# Reshaping a nanobody against a mycobacterial DUF732 protein

Our target, a DUF732 domain-containing protein from Mycobacteriaceae: MSWVARFTAPLAAGCVPAVALVGAWITPATAHADDSSFMKYLNSHGYTARYADDEPISEPSVRALGHMICENLRVGRSVAVQAPNYPAWPQFILIAEAAQHELCPGV

Our starting nanobody: QVQLQESGGGLVQAGGSLRLSCAASGSIFSIDGWGWYRQAPGKQRELVAAIDEDRRPNYANSVKGRFTISRDNAANTVYLQMNSLKPEDTAVYYCNVYVTENSDSASTYWGQGTQVTVSS

Modelled complex:
């Protein structure tokens, strides 16, 4: 069965009472802590995307690190305990801040 | 959906070596990174080693110089070479993988675990 994009077209909101108000009342709480908001946080807080040897960090690599930081936070390993494992990441503390803010805010 | 299969665990004497493997199969757009974790009885799960898409390894201090993580992208497989094994390395070892599945969908998957037992 093919995926049907019934949700791709926002209804034209020219007629206020009809459809848009019904959809707007149930705002999903599921659009939190995603990888794009994590990257936006990093890019707005001085992230340089460089390893300690000045080689570029790929976006998949920093995204994976953010999620791994969250996994360790969930089992009680603080950012300070984690940081010595990542000597190649000079901005590890910033990345951990972004992850706590955008990927796992409840930890 | 992605499945992970660990192998290479077992019983080994202190000072010995083991090589763990973890192969990923299923619907994979790209693999962003791999990790090896371990959990000993009565302890919390801990990161042992990780390797990212840039092939940069990271290690827990307790295993630096003894363990080596590597990846084979053609085989969608991660390895953990464990040398100079000690009884405190006894644990269930889990691989995990962070994957991008489709477009903007991303997920973390965990293996079932493989037992490593190091006898003195």
């Amino acid at each position: 069965m093919s995926w049907v994009a019934r949700f791709t077209a926002p209804l034209a909101a020219g007629c206020v009472p009809a459809v848009a108000l019904v959809g707007a009342w149930i705002t999903p709480a599921t659009a939190h802590a995603d990888d794009s908001s994590f990257m936006k946080y990093l890019n707005s807080h001085g992230y340089t995307a460089r390893y300690a040897d000045d080689e570029p960090i790929s976006e998949p690599s920093v995204r994976a690190l953010g999620h791994m930081i969250c996994e360790n936070l969930r089992v009680g390993r603080s950012v300070a305990v984690q940081a010595p494992n990542y000597p190649a990441w000079p901005q590890f503390i910033l990345i951990a801040e972004a992850a706590q803010h955008e990927l796992c805010p409840g930890v | 959906q992605v499945q992970l299969q660990e192998s290479g665990g077992g019983l080994v004497q202190a000072g010995g070596s083991l090589r763990l493997s973890c192969a990923a199969s299923g619907s994979i757009f790209s693999i962003d990174g791999w990790g090896w974790y371990r959990q000993a009885p009565g302890k919390q799960r801990e990161l042992v080693a990780a390797i990212d898409e840039d092939r940069r390894p990271n290690y827990a201090n307790s295993v630096k110089g003894r363990f080596t993580i590597s990846r084979d992208n053609a085989a969608n497989t991660v390895y953990l070479q464990m040398n100079s094994l000690k009884p405190e390395d006894t644990a269930v070892y889990y691989c995990n993988v962070y994957v991008t599945e489709n477009s903007d969908s991303a997920s973390t998957y965990w293996g079932q675990g493989t037992q490593v037992t190091v006898s003195s």

Numbering runs sequentially along each chain, without an antibody scheme. However believable they look, the structures and binding effects here are all computed, and none is measured.

Let's look at the site. The binder's CDR2 meets target Y51 and D53 in a loop, along with nearby S58, P60 and S61. Its CDR3 rests on a helix at target A64 and H67, while its framework reaches target E71, V75 and R77. We compare each candidate with the running best, initially this starting design.

## A50→S + D54→N

The modelled interaction gets much weaker. Binder A50 originally lies against target M68, and binder D54 hydrogen-bonds to target Y51, S58 and S61. The candidate has no reliable pose, so we have no new contacts to inspect. A hydroxyl beside methionine or the loss of a charged hydrogen-bond acceptor could each be costly.

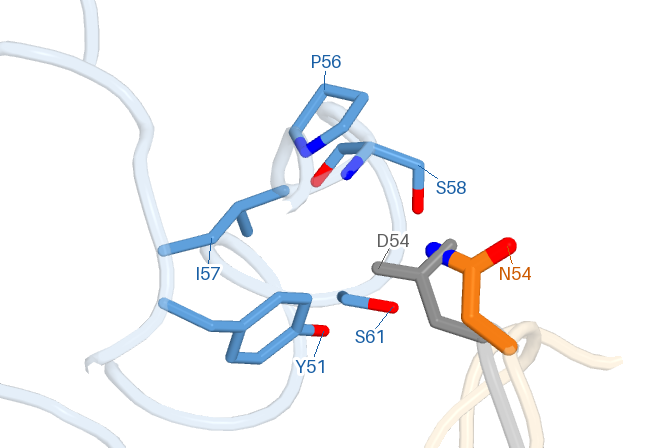
D54→N is overlaid on the earlier pose near target Y51, S58 and S61, with the old side chain gray, the new one orange and target residues blue. Only one of the repeated predictions is pictured each time, with dashes for its possible hydrogen bonds; the text counts only contacts that most of the models share.

## D32→N + Y59→G

This pair is strongly disfavored by the calculation. Binder position 32 still touches target P60. Binder Y59 only grazes target N85, and glycine makes a backbone hydrogen bond there, but the salt bridge from binder R45 to target E71 disappears. Perhaps removing the ring loosens the nanobody, though we cannot separate the replacements.

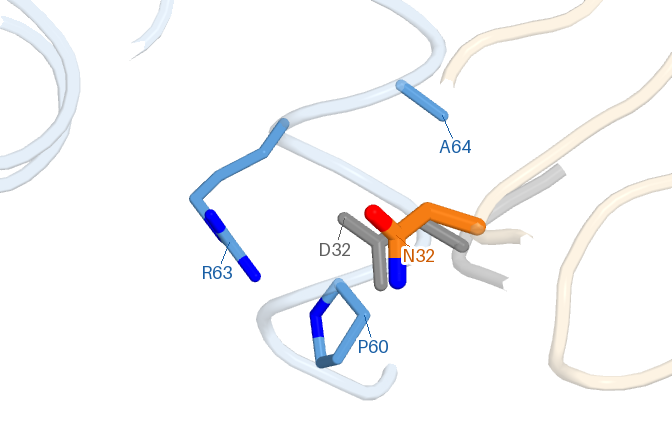
D32→N is shown with target P60, R63 and A64.

## R56→Y

This replacement is predicted to diminish binding sharply. Binder R56 lies against target Y51 and forms a salt bridge with target D53; with tyrosine, no dependable pose emerges. A ring can offer packing but no positive charge, so the lost ion pair is a likely cause.

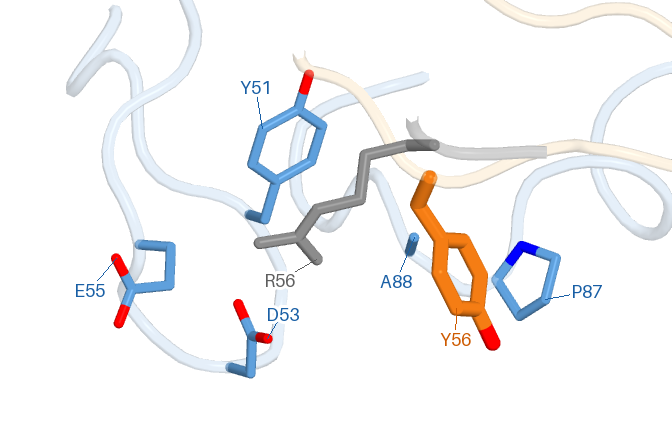
R56→Y is overlaid on the earlier pose near target Y51, D53 and E55.

## D32→N + R56→Y

Again, the modelled interaction gets far weaker. The pose is too uncertain to say what becomes of the contacts with target P60, Y51 and D53. Since R56→Y alone has a similar effect, we learn only that binder N32 does not rescue it.

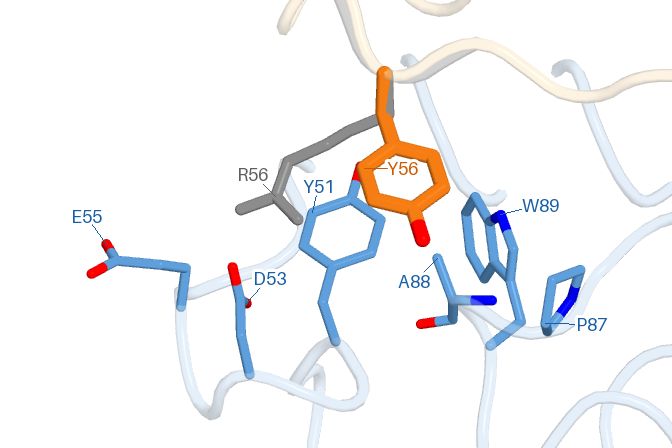
R56→Y is placed on the earlier pose beside target Y51, D53 and W89.

## D32→N + D52→F + T108→E

The calculation favors this candidate, which becomes the running best. Binder D52 makes a hydrogen bond to target Y51 and touches S61. Phenylalanine instead nestles among target S61, A64, L65, M68, Y86 and W89, and the pose shifts. Binder N32 stays on target P60, while position 108, previously without a steady partner, brings a negative charge near target E71.

Covering a largely hydrophobic patch with a ring is the most plausible gain, although no candidate isolates it.

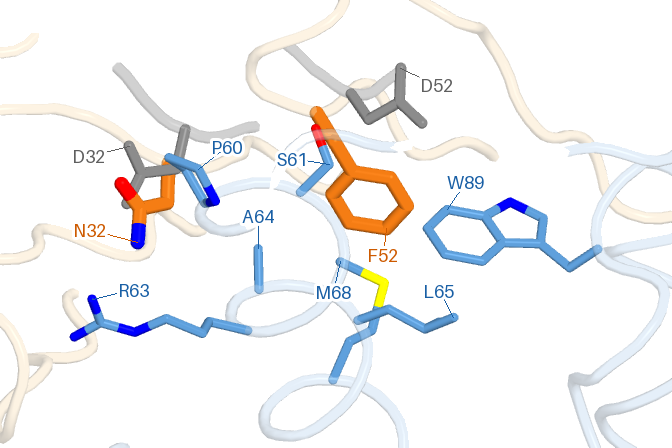
D52→F and D32→N appear with target P60, A64, L65, M68 and W89.

## D54→P

The modelled interaction gets weaker. Binder D54 hydrogen-bonds to target Y51 and S61, whereas proline keeps no lasting contact. Proline has neither a carboxylate nor a backbone NH, which probably makes it a poor partner for these hydroxyl groups.

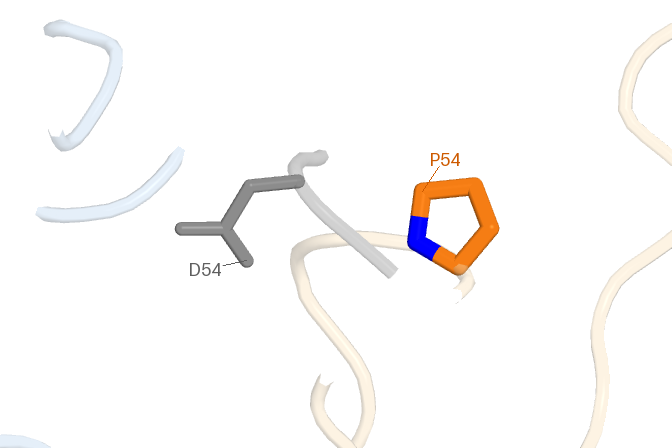
D54→P is shown with the old binder overlaid on the new pose and no target residue near enough to draw.

## F52→H + E53→S + S107→D

These replacements are predicted to diminish binding greatly, and no trustworthy pose results. Binder F52 had covered the hydrophobic patch, E53 had hydrogen-bonded to target S58 and touched P60, and S107 had no steady partner. A more polar ring and a shorter neighbor may both undermine CDR2, but the individual effects are unresolved.

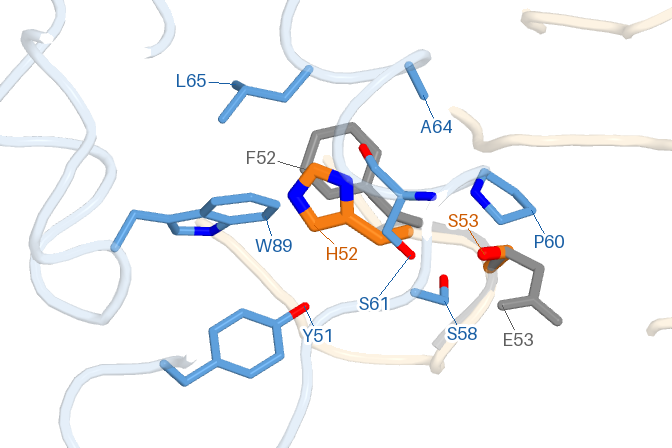
F52→H and E53→S are overlaid on the earlier pose near target S58, P60, L65 and W89.

## D54→E

Predicted binding is essentially unchanged, so we keep aspartate. Glutamate preserves the hydrogen bonds to target Y51 and S61 and also reaches target S58. Given the asparagine and proline candidates, the carboxylate seems to matter more than its exact reach.

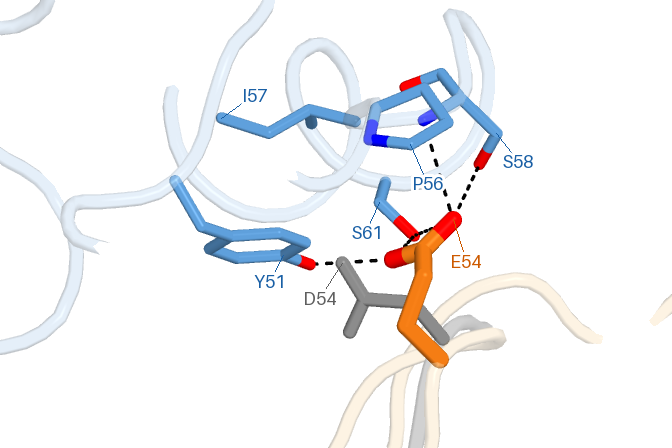
D54→E is shown with target Y51, S58 and S61.

## G33→H + Y109→H

The calculation strongly disfavors this pair. Both binder positions start with only glancing contacts. Now H33 presses on target A64 and M68, and H109 on target A29. The pose shifts, and binder Q44 loses its hydrogen bonds to target V75 and R77. The added bulk at 33 may displace the binder, though either replacement could be responsible.

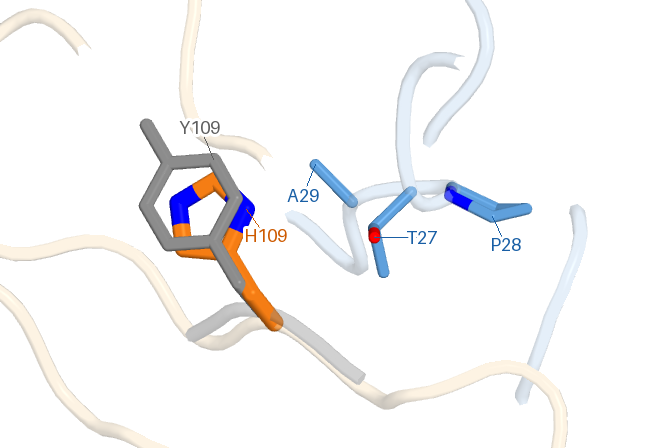
Y109→H appears beside target T27, P28 and A29.

## F52→W + N102→W

Here the modelled interaction gets much weaker. Binder W52 still touches target A64, M68 and W89 but, unlike phenylalanine, misses L65 and Y86. Binder position 102 loses its backbone hydrogen bond to target R63. The pose moves and framework bonds to target R77 break, so the larger ring at 52 may fit poorly.

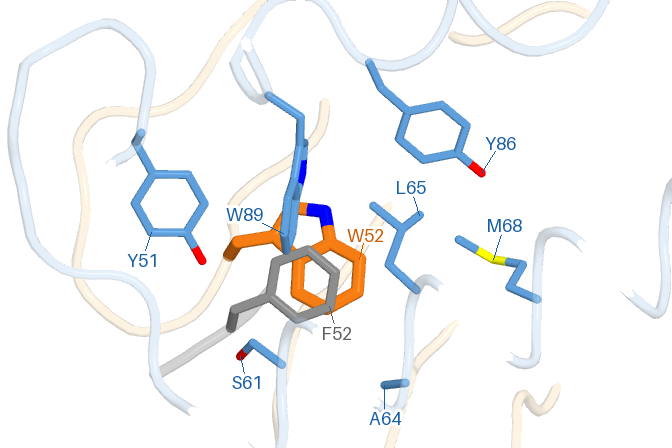
F52→W is shown among target A64, L65, M68, Y86 and W89.

## Y59→W

A large drop in binding is predicted. Both rings merely brush target N85, so the local contacts don't explain it. Farther away, binder Q44 and R45 lose backbone hydrogen bonds to target R77. With the glycine candidate also faring badly, tyrosine may support the binder's own shape.

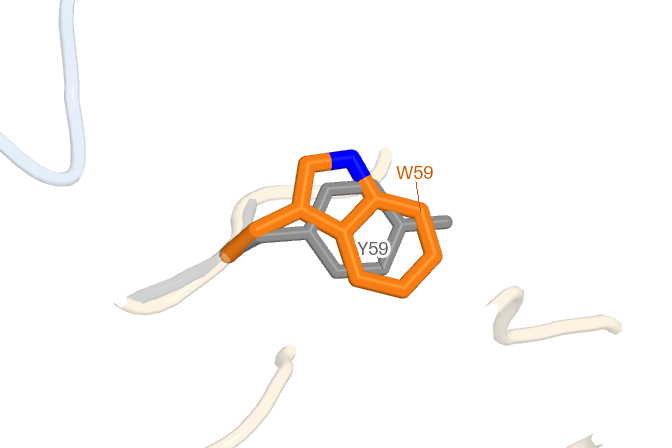
Y59→W is shown with the old binder overlaid on the new pose and no target residue close enough to include.

## N102→W

The calculation is about indifferent, and we retain asparagine. The backbone hydrogen bond from binder 102 to target R63 goes, and tryptophan finds no steady partner. That bond appears dispensable, which points to F52→W as the main liability in the earlier pair.

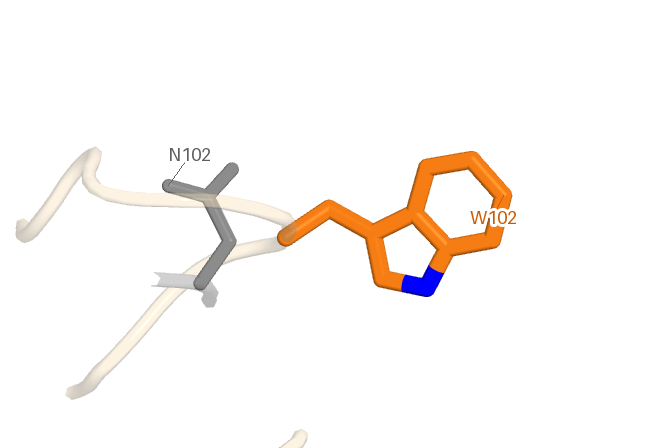
N102→W is shown with the old binder on the new pose and no target residue within drawing range.

## N58→S + A106→T

Together these are predicted to boost binding, and both enter the running best. Binder S58 stays against target Y86 but gives up asparagine's hydrogen bond to target W89. Binder A106 scarcely reaches target D35 and H67, whereas threonine hydrogen-bonds to the first and packs against the second. Its hydroxyl and methyl groups seem well matched to these neighbors, though serine may contribute too.

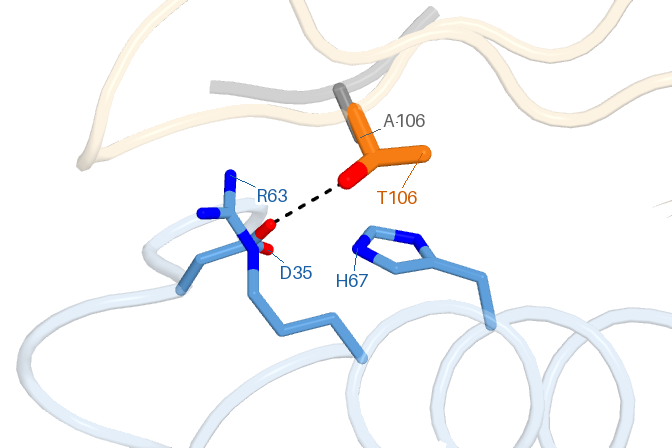
A106→T appears with target D35, R63 and H67.

## P57→T

The modelled interaction gets stronger, and we carry T57 forward. Neither residue has a steady target contact. Elsewhere, binder N61 gains a backbone hydrogen bond to target N85, binder S105 meets target H32, and binder Y37 trades a hydrogen bond to target N72 for packing on E71. Releasing proline's backbone constraint may help the binder settle, but that is an inference.

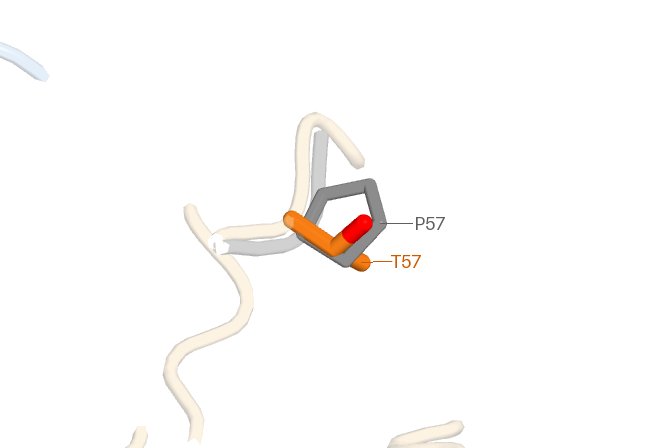
P57→T is shown with the old binder overlaid on the new pose and no target residue near enough to appear.

## R56→Y + S58→N

This candidate is heavily disfavored by the calculation. Binder Y56 touches target Y51, D53 and A88, but offers D53 a neutral hydrogen bond in place of a salt bridge. Binder position 58 stays on target Y86. Reverting it may cost something, yet every Y56 candidate suggests that extra packing cannot replace arginine.

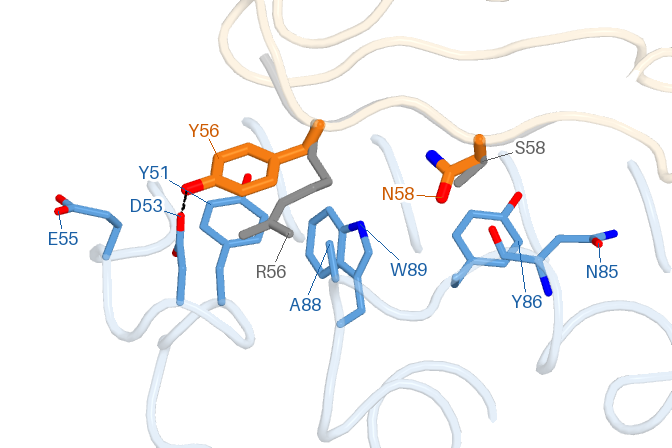
R56→Y and S58→N are shown with target Y51, D53, Y86 and A88.

## Y98→E + Y109→L

Predicted binding hardly changes, and the running best stands. Binder Y98 lies on target H67 and M68, while glutamate touches A64 instead. Position 109 has no steady partner either way. A new backbone hydrogen bond between binder S103 and target S36 may compensate, or the tyrosine may simply contribute little.

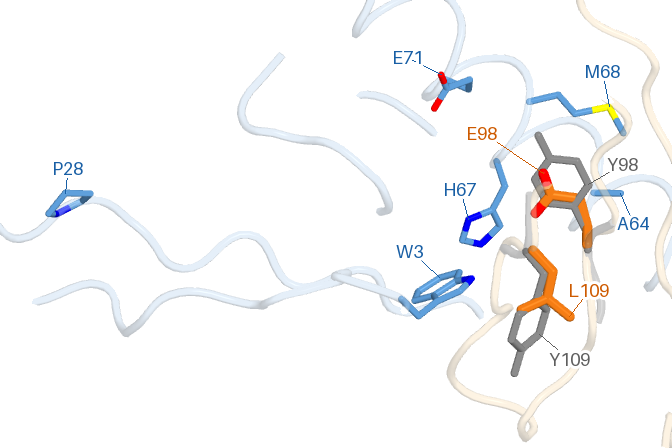
Y98→E and Y109→L appear with target P28, A64, H67 and M68.

## The resulting nanobody

The overall best carries D32→N + D52→F + P57→T + N58→S + A106→T + T108→E. Its modelled interaction is far stronger than the starting one, and its interface is confidently predicted.

Here is its sequence: QVQLQESGGGLVQAGGSLRLSCAASGSIFSINGWGWYRQAPGKQRELVAAIFEDRRTSYANSVKGRFTISRDNAANTVYLQMNSLKPEDTAVYYCNVYVTENSDSTSEYWGQGTQVTVSS

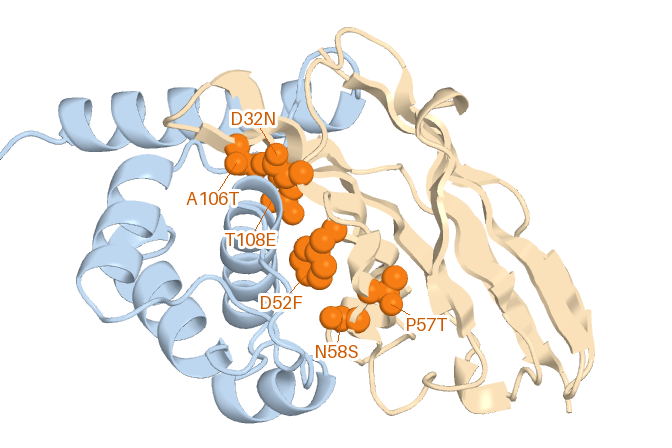
The whole final complex shows the target in pale blue, the binder in pale orange and the changed side chains as orange spheres.

## What this target wants

The predictions favor an interface centered on CDR2. They prefer phenylalanine at binder 52, against target A64, L65, M68 and W89. Beside it, they favor a carboxylate at binder 54 for target Y51 and S61, and arginine at binder 56 for target D53.

Threonine is preferred to proline at binder 57, apparently indirectly. Serine at 58 and threonine at 106 are favored as a pair, the latter meeting target D35 and H67. Framework Q44 and R45 hold the edge at target E71, V75 and R77, and several strongly disfavored candidates lose bonds there. Binder N32 and E108 have no separately demonstrated benefit, while positions 98 and 102 appear tolerant.

The calculations argue against tryptophan at binder 52 or 59, proline at 54 and tyrosine at 56. Histidine at 33 or 52 and glycine at 59 are also suspect, although each appears only alongside other replacements.